Q: Which surface of the target, a class I SAM-dependent methyltransferase from Bradyrhizobium, does this 64-residue minibinder cover?

Target: MYDHKQSLKEVVRHVIYRCGLIEAWDKVRNRRGRYTDYMREGDIKEVFSQIYSKNVWVEFKDQESLSGAGSTQYAADKIVRSLSAFLREVSCRRLVDIGCGDFNWMQAVQGDFDYLGIDVVPRVVEENSARFQNERRRFICLDASRNPIEAGDVALCREVLFHLSFADAKRLISNIKAAGFKYIILTSDKSIWFNSDIRNGDFRRINLQLAPFNFPAPYKELIDDRVAEGRVLAVWQADSLPGQNVAKAT

Starting binder: MIEISDEPLEMSPPELIDYLNELMDDVAEYYGMDEEEFGDYFEFMMFEGSDEEDEEYLRRRRRR

A: It covers the target's N-terminal helical region, including hydrophobic L8, V11, V12 and W25 and basic K9, R18 and R32, and reaches a loop bearing W193 and F194. All structures and outcomes here are model predictions, untested by experiment. Each variant is compared with the baseline, the best binder so far.

Q: Is the predicted effect of I4F/D6M/L16Y on affinity positive, negative or null?

A: Negative. I4 lies against target H4 and W193, and L16 against target H14 and R18. The bulkier aromatics keep little of that, and M6 finds no steady partner. The binder shifts, losing two backbone hydrogen bonds, so the larger side chains may fit poorly.

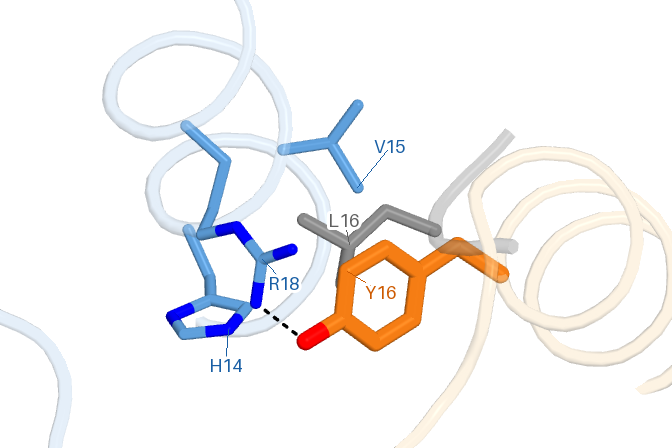
L16Y near target H14, V15 and R18, with the old side chain gray, the new one orange and target residues blue. Throughout, dashed lines are the polar contacts of just the one model drawn; the text goes by what most predictions agree on, which may be fewer bonds.

Q: Can P13L/M46Y be regarded as beneficial for engaging the target?

A: No, it is predicted to be very detrimental, with no reliable binding mode. P13 only grazes the target, but M46, in helix 3, nestles against target V12, I16 and W25. A rigid tyrosine may not fit where flexible methionine does.

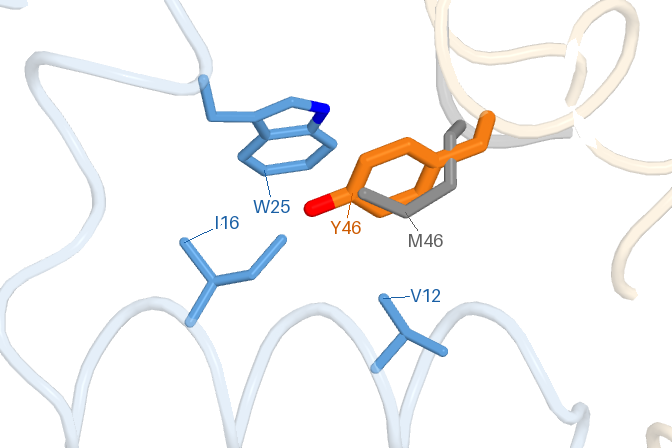
M46Y, overlaid on the baseline pose, with target V12, I16 and W25.

Q: Before I order S12W/P13F/F42N, is it expected to hurt binding?

A: Yes, badly, and no convincing complex emerges. S12 and P13 brush target R18, and F42 brushes target V12. Such light contacts explain little, though two new aromatics could crowd the start of helix 2, and asparagine could weaken the binder's own packing.

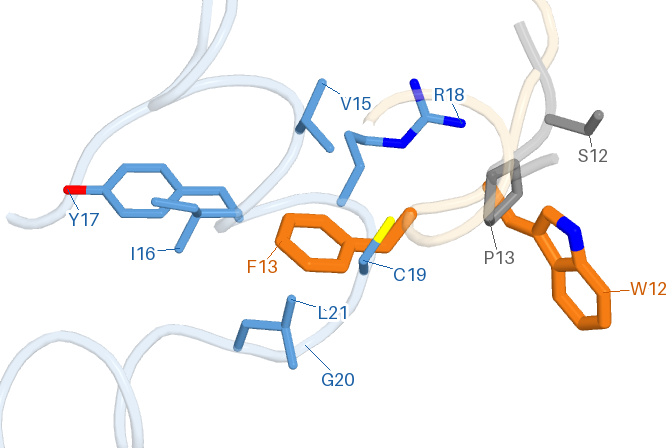
P13F and S12W, overlaid on the baseline pose, near target R18 and C19.

Q: What does L16R/L20Q/E43A do to predicted affinity?

A: Reduces it sharply, leaving the pose uncertain. Polar side chains replace two helix 2 leucines, one against target H14 and R18, the other against target V12 and V15. Alanine also gives up E43's salt bridge to target R32. Any of these could contribute.

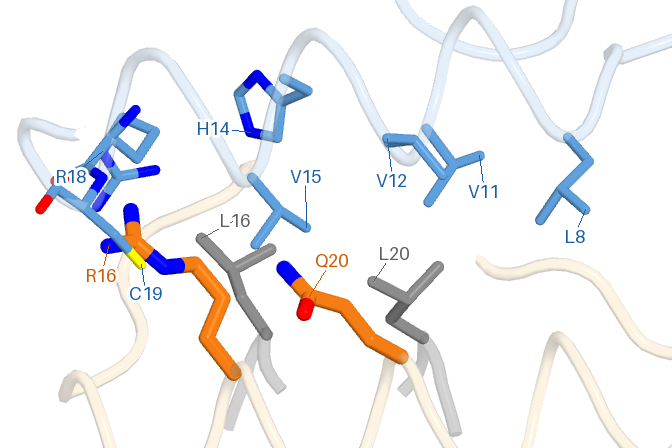
L20Q and L16R, overlaid on the baseline pose, with target V12, H14, V15 and R18.

Q: Would L16P/F47A make the binder better?

A: Probably not; it looks far worse, with no dependable docking. Proline likely distorts helix 2, while alanine removes the ring that F47 lays against target W25, V28 and R32.

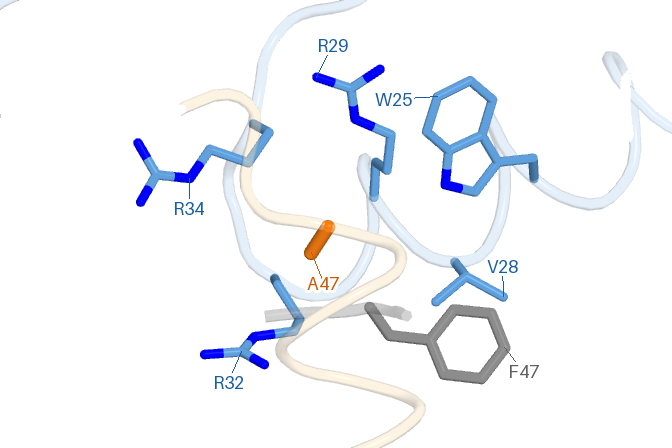
F47A with target W25, V28 and R32.

Q: Which way does I4L/P8H/D51K move predicted affinity?

A: Down, and the binder's placement becomes unclear. D51, in helix 4, pairs with target K9 and R13, which would probably repel a lysine. The other mutations alter residues resting on target W193 and F194, so charge may not be the only cause.

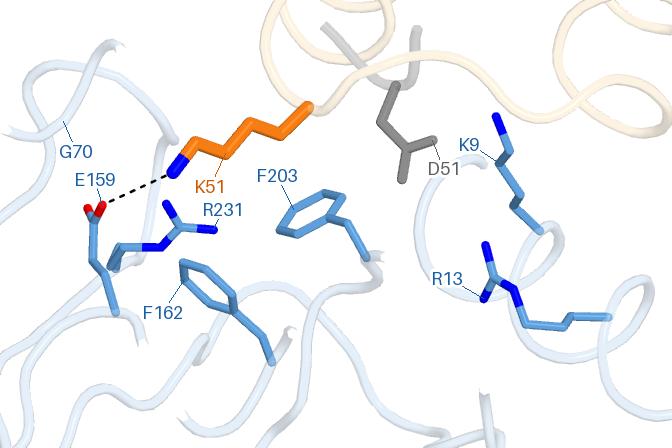
D51K with target K9, R13 and F203.

Q: Does D6K/E43D count as beneficial?

A: Yes, binding is predicted to improve, and this becomes the baseline. The shorter D43 keeps the salt bridge to target R32 without E43's additional packing. D6 hardly reaches the target, and K6 has no steady partner here. The contacts don't explain the gain.

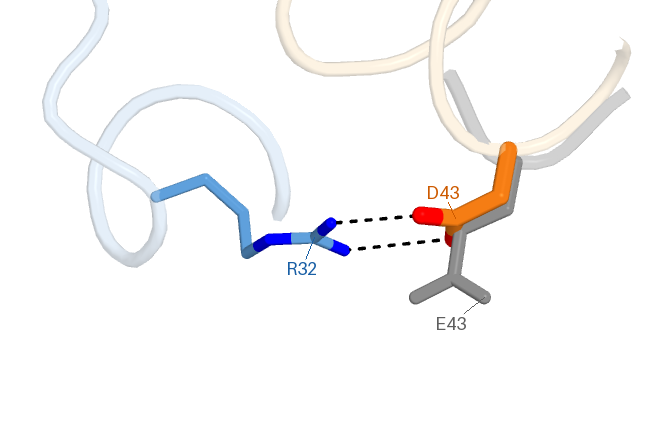
E43D with target R32.

Q: Should I expect M24E/D26P/M45Y to hurt binding?

A: Yes, severely; the model finds no trustworthy pose. Both methionines cover target L8, and M45 also touches target K9. The variant puts a charge and a bulky ring at that hydrophobic patch, and a proline inside helix 2, each a plausible disruption.

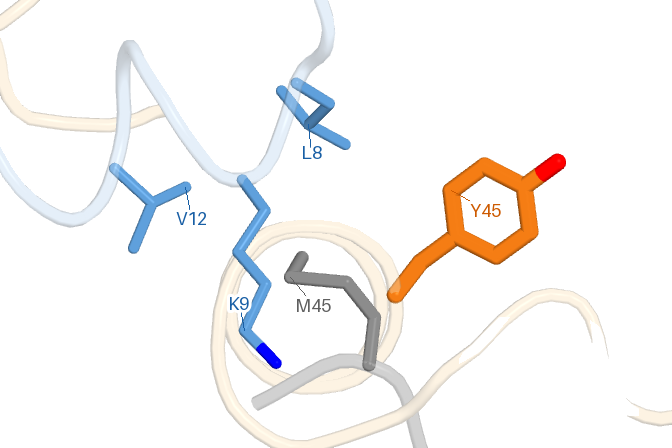
M45Y, overlaid on the baseline pose, with target L8, K9 and V12.

Q: What does M46Y/E48Q do to computed affinity?

A: Lowers it greatly, with no settled pose. Glutamine cannot keep E48's salt bridge to target R32. Tyrosine at 46 has now fared badly with two different partners, suggesting it suits the surface by target V12 and W25 poorly, though it never appears alone.

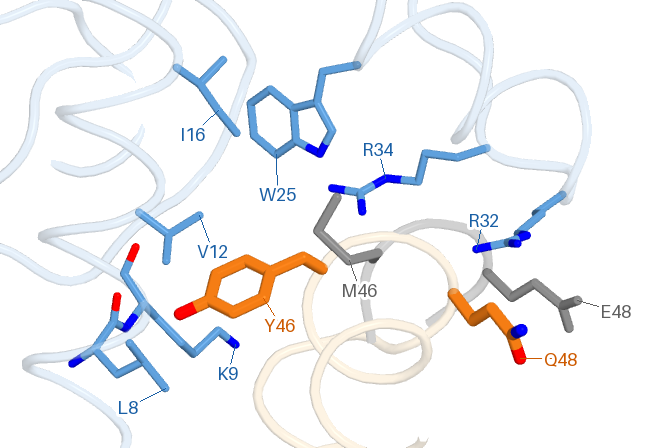
M46Y and E48Q with target V12, I16, W25 and R32.

Q: Would L23F/G49D improve the binder?

A: Probably not; it looks worse. F23 keeps leucine's contacts with target L8 and V11 and adds target W193. D49 gains salt bridges to target R29 and R34, but nears target D202 and loses the loop glycine's backbone hydrogen bonds to target K9 and R34. The binder shifts, and the new contacts apparently don't compensate.

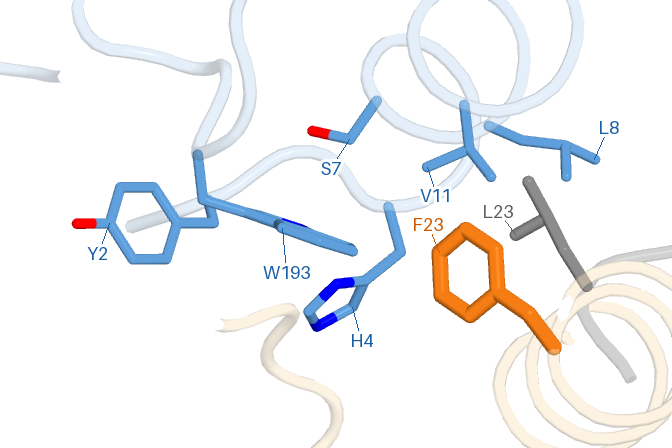
L23F with target L8, V11 and W193.

Q: Is the modelled effect of Y30F/M46D/F47L positive, negative or null?

A: Strongly negative, with no credible complex. Aspartate brings a charge to M46's hydrophobic site, and leucine replaces F47's broad ring beside target W25, both likely costly. Y30, against target Y2, loses only its hydroxyl.

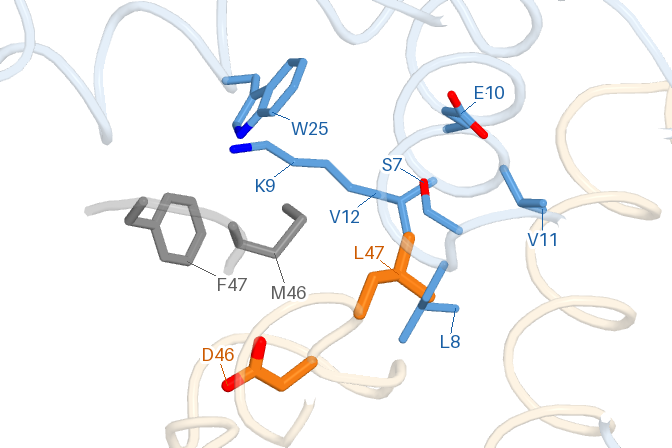
F47L and M46D, overlaid on the baseline pose, with target V12 and W25.

Q: Can E7W/L9T/L20K be considered beneficial?

A: No, the prediction is far worse and the pose unresolved. E7 merely skims target W193 and F194. Threonine shortens L9, which reaches target F166 and A211, and lysine puts a charge by target V12 and V15. Both polar replacements of L20 accompany large losses, hinting that it should stay hydrophobic.

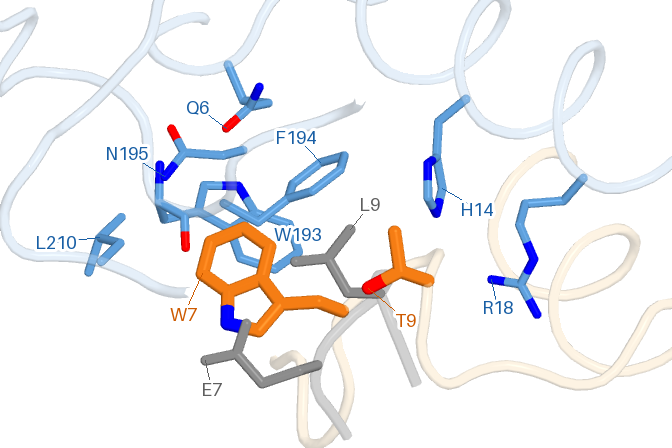
L9T and E7W, overlaid on the baseline pose, near target R18, W193 and F194.

Q: Before I order P8Q/E52L, is binding predicted to suffer?

A: Yes. L52 gains packing with target R205 and A228, but Q8 loses proline's contacts with target W193 and F194 and its backbone hydrogen bond to target H14. The binder moves, perhaps because polar glutamine suits those aromatics poorly.

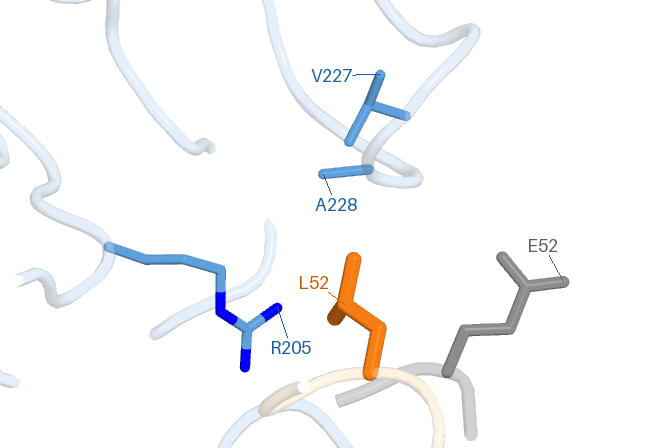
E52L, with the old binder overlaid on the new pose, near target R205, V227 and A228.

Q: What does P8L/R61I do to predicted affinity?

A: Raises it, and both mutations join the baseline. Binder L8 keeps the contacts proline had, while neighboring S5 and L9 gain packing on target F194. Leucine plausibly suits this aromatic patch better than glutamine or histidine. Position 61 has no steady target contact either way, but its share can't be separated.

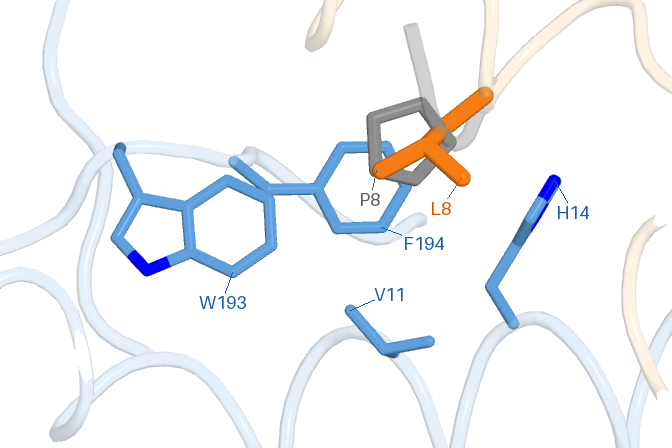
P8L with target H14, W193 and F194.

Q: Would V27S/Y41I make a better binder?

A: Probably not; it looks much worse. V27 rests on target K5 and L8, and the small, polar serine holds neither. Y41 only grazes target L8, whereas I41 meets target K5. The pose changes and two contacts with target W193 disappear, suggesting that hydrophobic packing here helps position the binder.

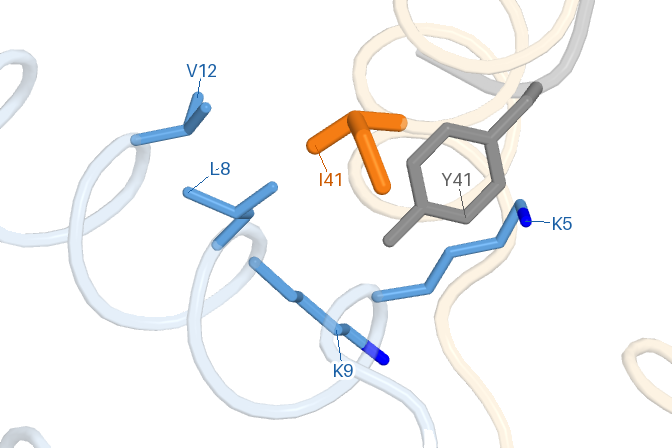
Y41I, with the old binder overlaid on the new pose, near target K5 and L8.

Q: How does L23G/F47S/D54N affect predicted affinity?

A: Very negatively, with no clear binding mode. It strips the side chains covering target L8, V11 and W193 at position 23 and target W25 at 47, and neutralizes D54, a partner of target K9. Glycine may also loosen helix 2.

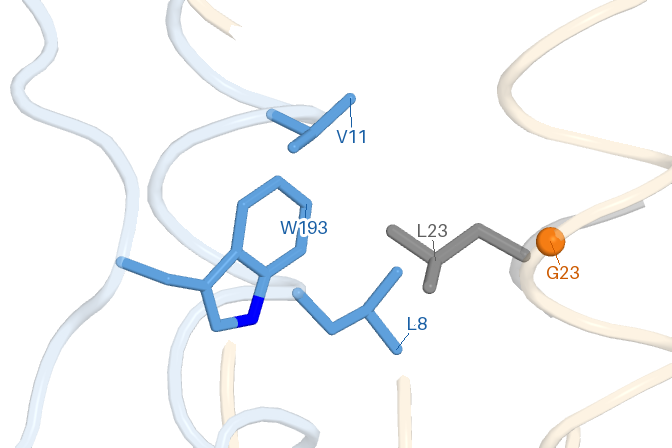
L23G, overlaid on the baseline pose, with target L8, V11 and W193.

Q: Can D34S/Y41F/F44Y be regarded as beneficial?

A: Yes, it is predicted to help and becomes the baseline. Positions 34 and 44 have no steady target contact before or after, and F41 skims target L8 as tyrosine does. The interface offers no explanation; an effect on the binder's own fold is possible.

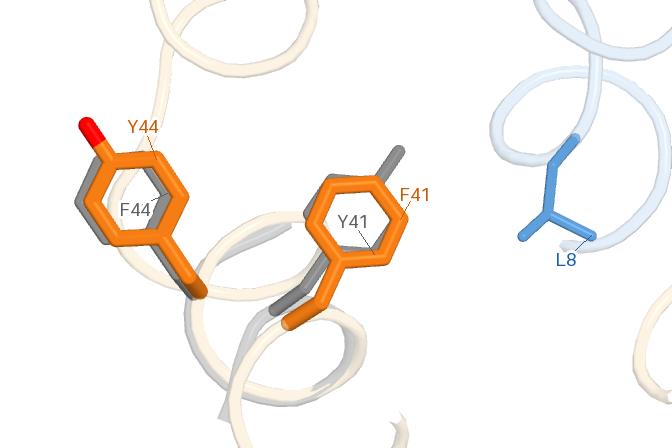
Y41F and F44Y with target L8.

Q: Is D43T/E48Q/E55Q expected to hurt binding?

A: Yes, heavily. D43 and E48 form salt bridges with target R32, and E55 with target R205. The neutral replacements lose all three and the binder shifts, suggesting these charges collectively help hold it in place.

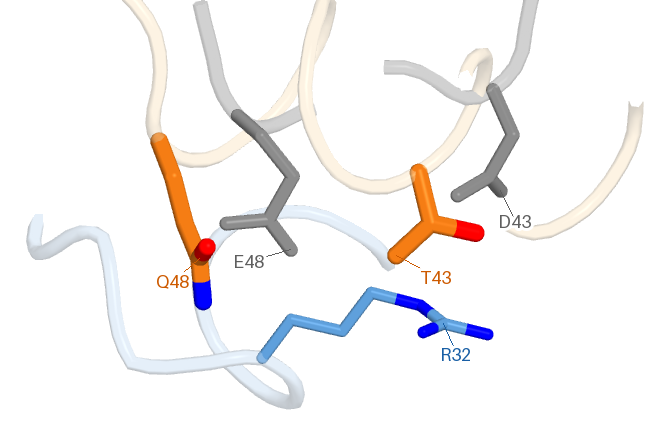
E48Q and D43T with target R32.

Q: Which design comes out best overall?

A: The one carrying D6K/P8L/D34S/Y41F/E43D/F44Y/R61I, which has a confidently modelled interface and is predicted to be far better than the start.

Final binder: MIEISKELLEMSPPELIDYLNELMDDVAEYYGMSEEEFGDFFDYMMFEGSDEEDEEYLRRIRRR

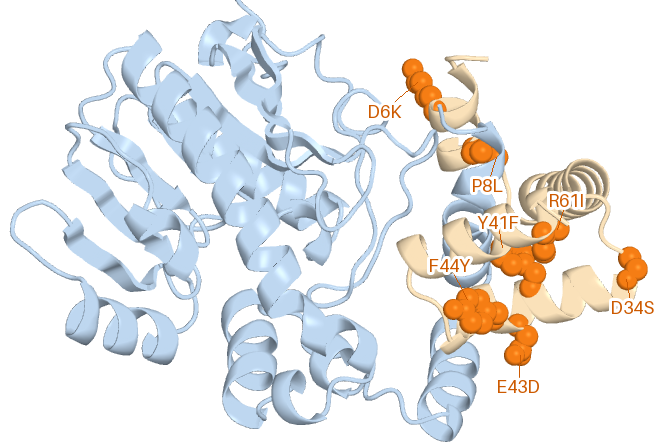
The final complex, with the target pale blue, the binder pale orange and side chains that differ from the start as orange spheres.

Q: What does this target want from a binder?

A: The predictions favor a hydrophobic center with acidic edges, though mutations come in groups, so individual roles are inferred. Binder L20, L23, V27 and M45 cover the patch around target L8, V11 and V12. Flexible M46 and aromatic F47 meet target W25. Leucines at binder positions 8 and 9 suit the region around target W193 and F194, and L16 lies along target H14 and R18.

At the edges, they favor acids at binder 43 and 48 for target R32, at 51 and 54 for target K9, and at 55 for target R205, with glycine kept in the loop at 49. They disfavor polar or much smaller residues at the hydrophobic positions, tyrosine at 46, prolines within helix 2, and neutralizing or reversing those acids.